Mutating a minibinder against a PRD domain protein

The target is a PRD domain protein from Bacillales.

Target sequence: MSALRERLDILFSTNTITPGAMKLCEATIERFVQPDNEKKYKKLVTHLGMAVTRIERSEELNAPPEEIMQEIRRSPHFAQAAENVKWIESQMDGELPDEERQYLIMHFVNASEI

Starting binder sequence: MSEARRRELEKVRRLFAEWGKGEIQNKLLARGIAKILMRLAGEEEKKRAEAILRRVDENFNEPDAVRRELLRIYEELM

Folding the sequences together gives this model.
């Protein structure tokens, strides 16, 4: 199938990501990823899987550098990126910690800008 | 070296440390580093950092070369 789905299958089969993380990644791929844009979303989907797993395992979270986020907040794609993250949150119980929300917003902005 | 300058150089160091980890796209790192270096640099180094930033914005197809050029400017300001 797709290289991204194969990567996720490996991460799941090795217990690198949890079942909850895998389910959210699959929903995210279904919503945003097509064959012609898969490369743009690889970092986002991989990060999401790892982030949800870190959250479920109570592991340390780190926000992106503020210097990066200042540029992201000025992007014309920022509002749509924030809405996309809200959609991801609607597919899970609760909300993402602010650190991980920032990372996903960064990745959505990047996917929009190429 | 002033404390404010030291803090700005530390931000550059942290962005370089992110390079290679794969979590943040290299284009974003290159832009962030170049903008800080432009604020810190004297006239000559500022022009070099500006040229790199323009190149990154127009065509970012040689990330290793961009990293080396930015690193050289950073080291000159240390």
């Amino acid at each position: 199938m797709s290289a991204l789905r194969e990567r996720l299958d490996i991460l799941f089969s090795t217990n690198t990501i949890t079942p909850g993380a895998m389910k959210l990644c699959e929903a995210t791929i279904e919503r945003f990823v097509q064959p012609d844009n898969e490369k743009k979303y690889k970092k986002l989907v991989t990060h999401l899987g790892m982030a949800v797993t870190r959250i479920e395992r109570s592991e340390e979270l780190n926000a992106p550098p503020e210097e990066i986020m200042q540029e992201i907040r000025r992007s014309p794609h920022f509002a749509q990126a924030a809405e996309n993250v809200k959609w991801i949150e609607s597919q899970m119980d609760g909300e993402l910690p602010d650190e991980e929300r920032q990372y996903l917003i960064m990745h959505f902005v990047n996917a929009s800008e190429i | 070296m002033s404390e404010a300058r030291r803090r700005e150089l530390e931000k550059v160091r942290r962005l370089f440390a992110e390079w290679g980890k794969g979590e943040i796209q290299n284009k974003l790192l290159a832009r962030g580093i170049a903008k800080i270096l432009m604020r810190l640099a004297g006239e000559e180094e500022k022009k070099r950092a500006e040229a790199i930033l323009r190149r990154v914005d127009e065509n970012f197809n040689e990330p290793d070369a961009v990293r080396r050029e930015l690193l050289r400017i950073y080291e000159e300001l240390m």

All structures and binding effects here are model predictions, not experimental findings.

Problem. Sort the binder mutation glutamate 18 to methionine, in helix 1, into one of three predicted bins: stronger binder, weaker binder, or no change.

Solution. Weaker binder, by prediction. Glu18 only grazes the target's Pro65, and the variant cannot be placed reliably on the target, so contacts do not explain the loss. The starting design remains the current lead.

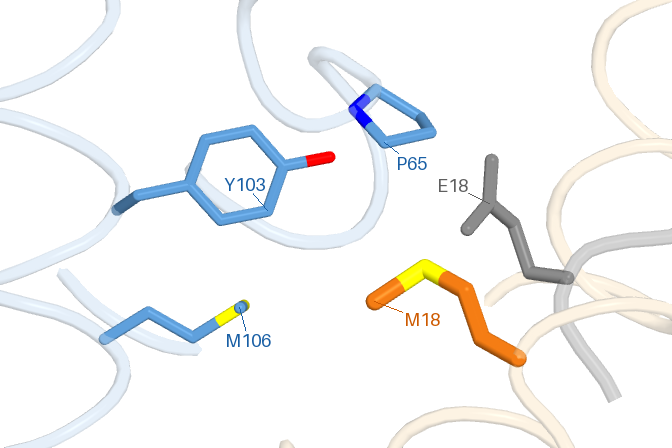
Glutamate 18 to methionine, with the old side chain gray, the new one orange, and target residues Pro65, Tyr103 and Met106 blue. These views use one predicted model apiece and draw its polar contacts as dashes; the description keeps to bonds found in a majority of the models.

Problem. Is predicted binding impaired by mutating glutamine 25 to proline, in the loop between the binder's first two helices?

Solution. Not at all; it is predicted to be greatly enhanced. Pro25 keeps the glutamine's contacts with target Lys43 and Asn110 and adds His107, although binder Gly22 loses its backbone hydrogen bond to Lys43. Proline restricts the backbone and may hold the loop in a shape that suits the target. This variant becomes the current lead.

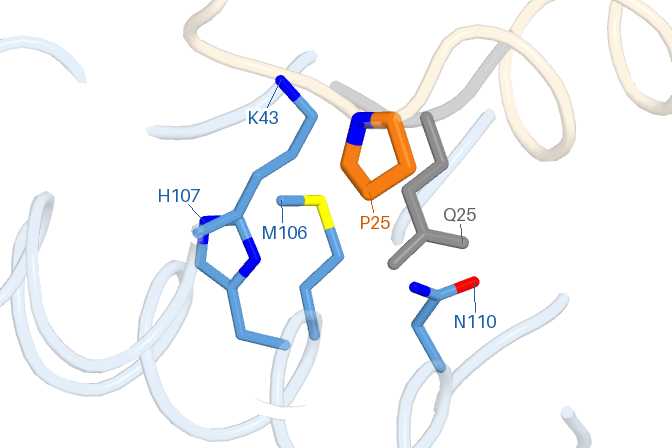
Glutamine 25 to proline, with target Lys43, Met106, His107 and Asn110.

Problem. With Pro25 in the binder, does glutamate 18 to methionine weaken or strengthen modelled binding?

Solution. Neither; the prediction is about steady. Met18 rests against target Pro65, which the glutamate hardly reaches, but this brings no clear benefit and Glu18 stays. The same mutation sets the starting design back, so its effect appears to depend on the surrounding sequence.

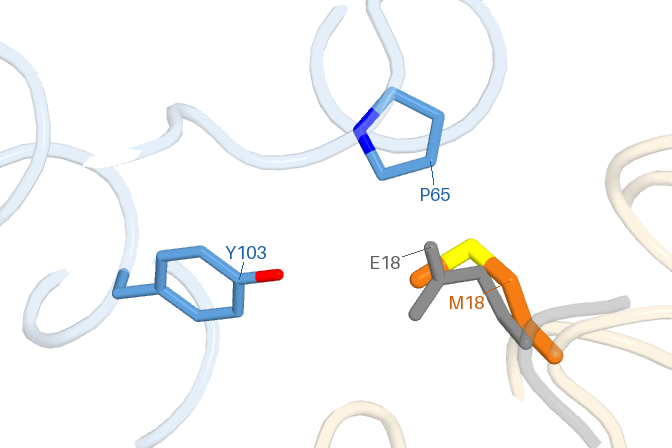
Glutamate 18 to methionine, with target Pro65 and Tyr103.

Problem. Is a variant with arginine 14 to asparagine, in binder helix 1, expected to outperform the current lead at binding?

Solution. No, they are expected to perform alike. Arg14 forms a salt bridge with target Glu67, whereas Asn14 makes no lasting contact. That bridge seems to contribute little, as is common for ion pairs exposed to water. The mutation is not kept.

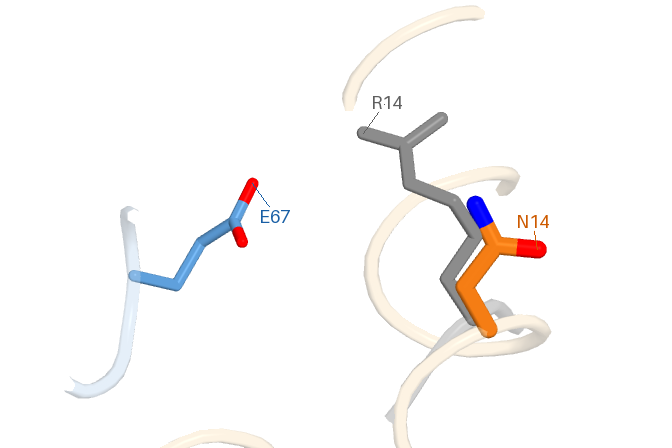
Arginine 14 to asparagine, with target Glu67.

Problem. Suppose someone mutates isoleucine 36 to tryptophan in binder helix 2. Would that be an upgrade for predicted binding?

Solution. No, it is a large predicted downgrade. Both side chains lie against target Glu67, so the contacts leave the result unexplained. The bulky indole ring may simply be hard to accommodate here. Ile36 stays.

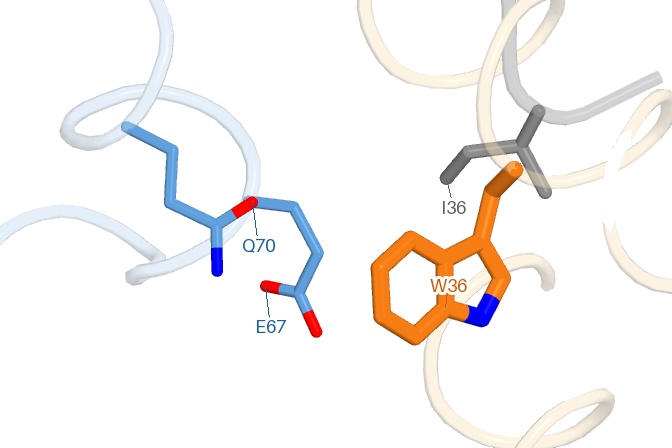
Isoleucine 36 to tryptophan, with target Glu67 and Gln70.

Problem. Which predicted bin takes glutamate 23 to valine, in the binder's loop: stronger binder, weaker binder, or no change?

Solution. Essentially no change is predicted. The glutamate's hydrogen bond to target His47 disappears, while Val23 touches target Tyr103 and makes a backbone hydrogen bond to His107. Loss and gain plausibly cancel, and the current lead keeps Glu23.

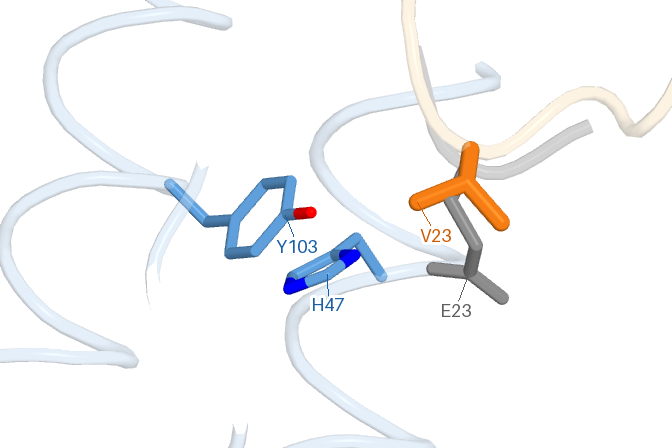
Glutamate 23 to valine, with target His47 and Tyr103.

Problem. Is computed binding impaired by glycine 32 to valine, in binder helix 2?

Solution. Far from it; computed binding is much enhanced. Gly32 has no side chain and no stable contact, whereas Val32 nestles against Glu67, Ile68 and Glu71 on a target helix. It probably fills an empty space with nonpolar surface. Elsewhere, binder Ile24 gains target Ile68, and binder Pro25 exchanges target His107 for Met106. The binder's Glu23 and Leu28 let go of the target's His47 and Asn110, respectively. This variant, carrying Pro25 and Val32, becomes the current lead.

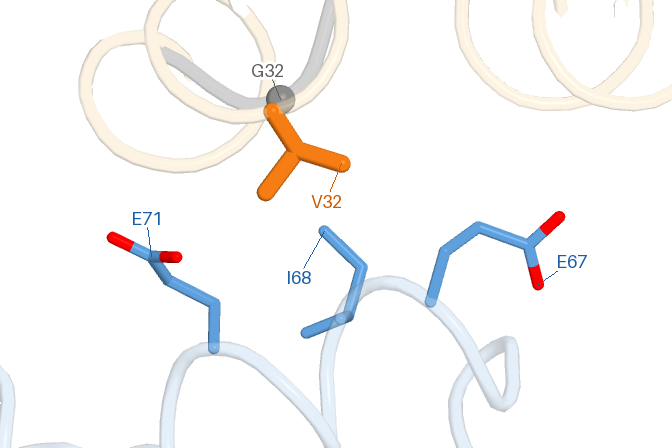
Glycine 32 to valine, with target Glu67, Ile68 and Glu71.

Problem. At that same binder position, does valine 32 to arginine weaken or strengthen predicted binding?

Solution. It weakens predicted binding sharply. Arg32 still touches target Glu67 and Ile68 and forms a salt bridge with Glu71, but it also brings positive charge near target Arg74. Binder Lys35 stops packing against Glu71. Repulsion and crowding likely outweigh both the bridge and the contacts gained by binder Glu18 and Glu23. Val32 stays.

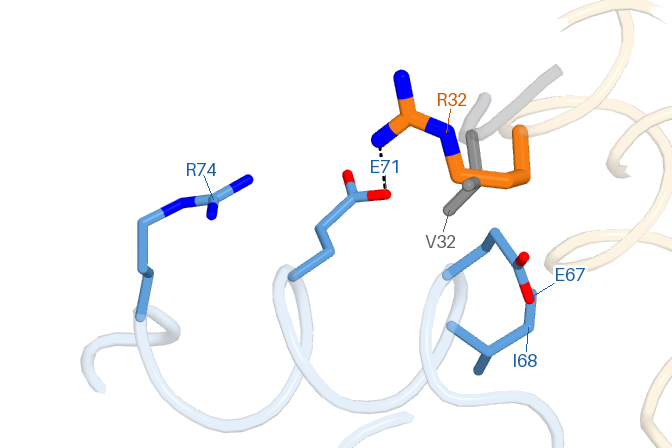
Valine 32 to arginine, with target Glu67, Ile68, Glu71 and Arg74.

Problem. Does a variant with lysine 35 to histidine, in binder helix 2, outperform the current lead in modelled binding?

Solution. No, it underperforms in the model. Lys35 lies along target Glu71 and forms a salt bridge with it, while the shorter, mostly neutral histidine scarcely reaches that residue. The pairing seems worth having even though it puts the lysine near target Arg74, a like charge. Lys35 is retained.

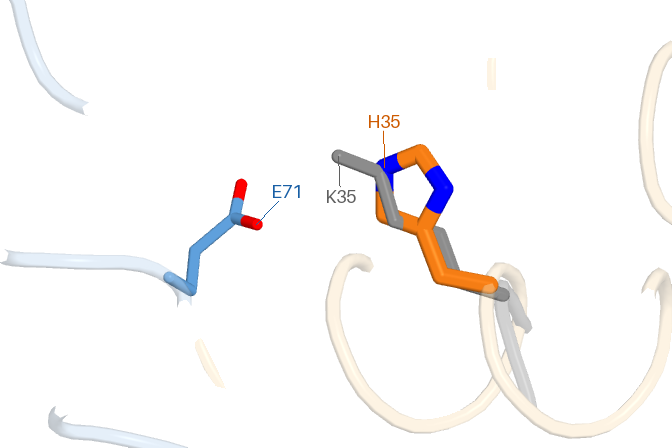
Lysine 35 to histidine, with target Glu71.

Problem. Suppose binder helix 2 takes the mutation leucine 28 to phenylalanine. Would predicted binding get an upgrade?

Solution. No, the prediction is more of a wash. The ring keeps target Ile72 and Met106 but trades Ile68 and Glu71 for Val109, Asn110 and Glu113. Among other gains, binder Lys27 forms a salt bridge with target Glu113. The site apparently tolerates a larger hydrophobic residue without rewarding it, and Leu28 stays.

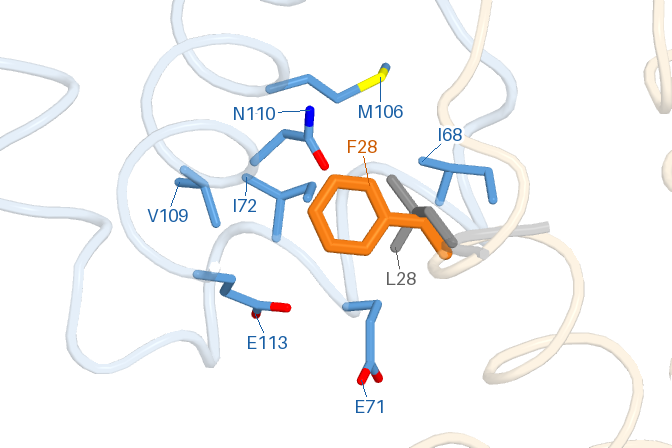
Leucine 28 to phenylalanine, with target Ile68, Glu71, Ile72, Met106, Val109, Asn110 and Glu113.

Problem. Sort the binder mutation valine 32 to tyrosine by its predicted effect: stronger binder, weaker binder, or no change.

Solution. A much weaker binder is predicted. Tyr32 keeps target Ile68 and Glu71, leaves Glu67, and reaches Ile72 and Asn110, hydrogen bonding to the latter. The whole binder shifts: its Leu15 loses target Pro65, its Ile24 and Pro25 lose target Met106, and its Glu8 approaches the like charge of target Glu71. The ring seems to push the binder out of place, and new polar contacts from binder Lys11 do not compensate. The variant is dropped.

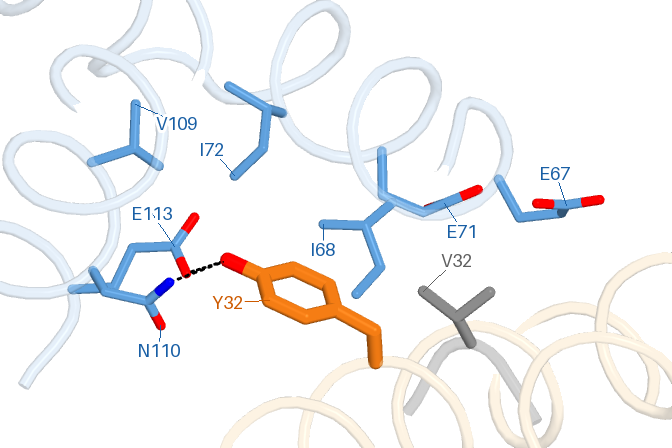
Valine 32 to tyrosine, with target residues including Glu67, Ile68, Glu71, Ile72 and Asn110.

Problem. Is expected binding impaired by valine 32 to asparagine in the binder?

Solution. Yes, it is expected to be badly impaired. Asn32 touches target Ile68 and hydrogen bonds to Glu71, but the valine's packing against Glu67 and Glu71 is gone, as is that of binder Lys35 against Glu71. Binder Glu23 regains its hydrogen bond to target His47. Since asparagine is close to valine in size, the result suggests that nonpolar character matters here. Val32 stays.

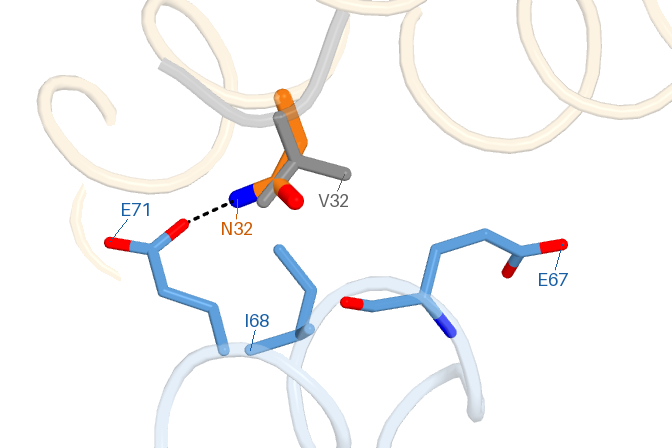
Valine 32 to asparagine, with target Glu67, Ile68 and Glu71.

Problem. Does the binder mutation valine 32 to tryptophan weaken or strengthen computed binding?

Solution. It weakens computed binding severely. No reliable arrangement of the complex emerges, so there are no new contacts to compare. Tryptophan is presumably too big for the space valine occupies beside target Glu67, Ile68 and Glu71. The current lead is unchanged.

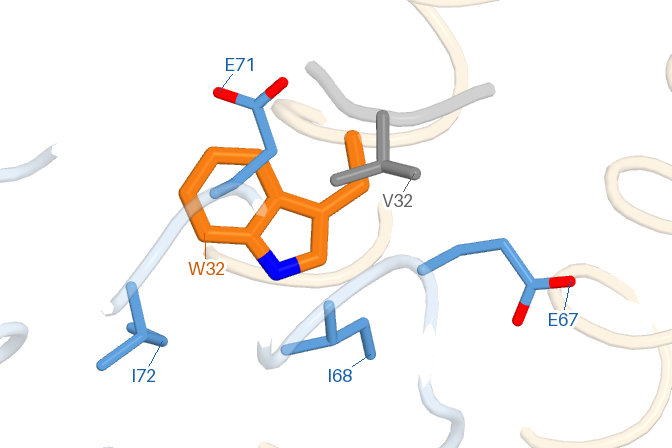
Valine 32 to tryptophan, with target Glu67, Ile68, Glu71 and Ile72.

Problem. Is a variant with isoleucine 24 to glutamate, in the binder's loop, predicted to outperform the current lead at binding?

Solution. No, it is predicted to underperform by a wide margin. Ile24 sits on a hydrophobic patch formed by target Pro65, Ile68 and Met106. In the variant the binder moves, Glu24 meets target Lys39 instead, and binder Pro25 and Lys35 lose packing contacts. The likely cause is the cost of burying a charge against nonpolar side chains. Ile24 stays.

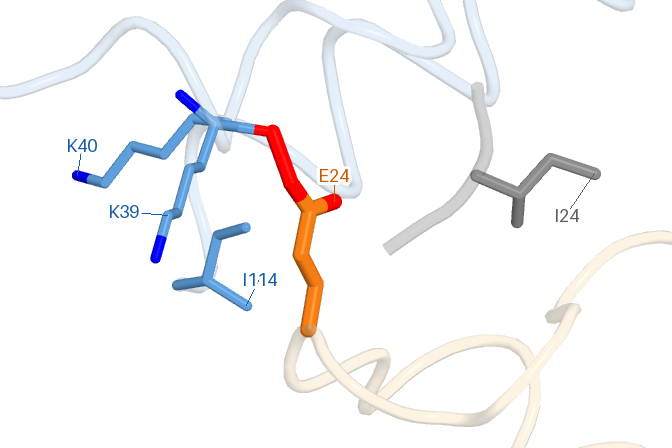
Isoleucine 24 to glutamate, with the old binder overlaid on the new pose and target Lys39, Lys40 and Ile114 drawn.

Problem. Suppose someone mutates leucine 29 to phenylalanine in binder helix 2. Would that be an upgrade for modelled binding?

Solution. No, it is modelled as a downgrade. Phe29 presses on target Ile68, which the leucine only brushes, but the binder's Ile24, Pro25 and Lys35 lose their packing against target Ile68, Met106 and Glu71, respectively. New contacts with target Pro64, Pro65 and Glu67 do not make up the difference. The ring appears to gain its place at the expense of other binder residues, and Leu29 is kept.

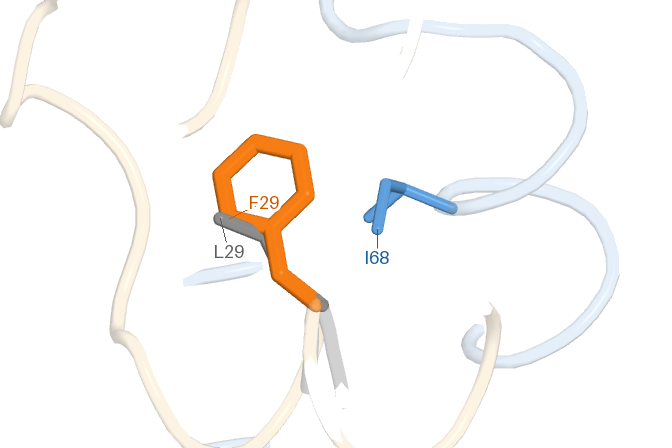
Leucine 29 to phenylalanine, with target Ile68.

Problem. Place arginine 31 to asparagine, in binder helix 2, in a predicted bin: stronger binder, weaker binder, or no change.

Solution. Weaker binder, according to the model. Arg31 forms a salt bridge with target Glu71, which the short, neutral asparagine only skims. The same substitution is tolerated at binder position 14, suggesting that the bridge to Glu71 matters more than the one to target Glu67. Arg31 stays.

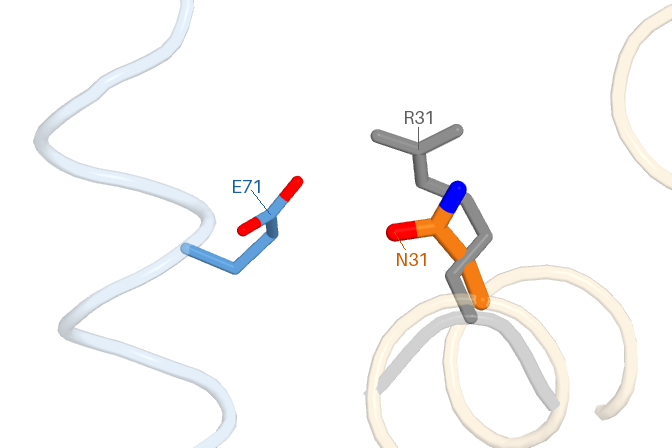
Arginine 31 to asparagine, with target Glu71.

Problem. Is predicted binding impaired by isoleucine 24 to methionine, in the binder's loop?

Solution. Yes, it is predicted to be impaired. Met24 keeps target Ile68 and Met106 but exchanges Pro65 for Tyr103. Hydrophobicity alone seems insufficient, and the branched, less flexible isoleucine may fit this patch more closely. The mutation is not kept.

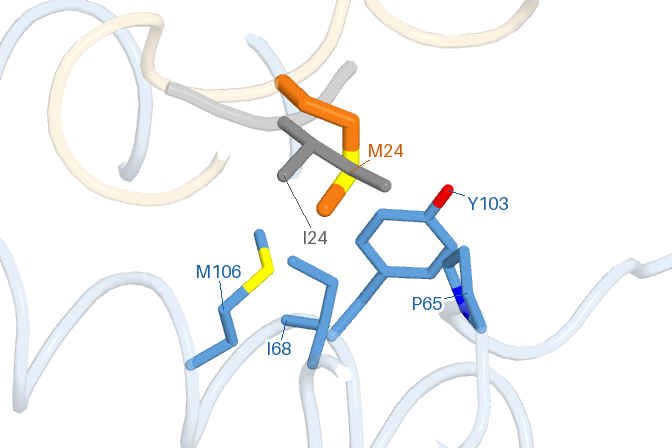
Isoleucine 24 to methionine, with target Pro65, Ile68, Tyr103 and Met106.

The best design overall carries glutamine 25 to proline and glycine 32 to valine. It is predicted to bind far better than the starting design, and its interface is modelled with confidence.

Final binder sequence: MSEARRRELEKVRRLFAEWGKGEIPNKLLARVIAKILMRLAGEEEKKRAEAILRRVDENFNEPDAVRRELLRIYEELM

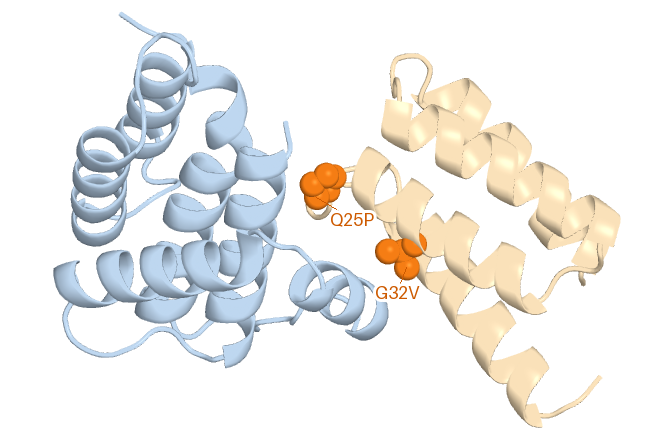
The whole final complex, with the target pale blue, the binder pale orange, and the side chains that differ from the start as orange spheres.

Against this target, the predictions favor nonpolar cover for its Pro65, Ile68, Ile72 and Met106, supplied by binder Leu15, Ile24, Pro25, Leu28 and Val32. In the binder's loop, they prefer proline to glutamine at position 25, and isoleucine to methionine or especially glutamate at 24. Position 28 accepts leucine or phenylalanine. Position 32 calls for a compact hydrophobic side chain, with valine far ahead of glycine, asparagine, arginine, tyrosine and tryptophan.

Beside this patch, the predictions favor long, positively charged side chains at binder positions 31 and 35 to pair with target Glu71, while binder positions 14 and 23 tolerate the substitutions tried. They argue against aromatic bulk at binder positions 29, 32 and 36, charge at 24 or 32, and trading well-fitted nonpolar packing for an extra hydrogen bond or salt bridge.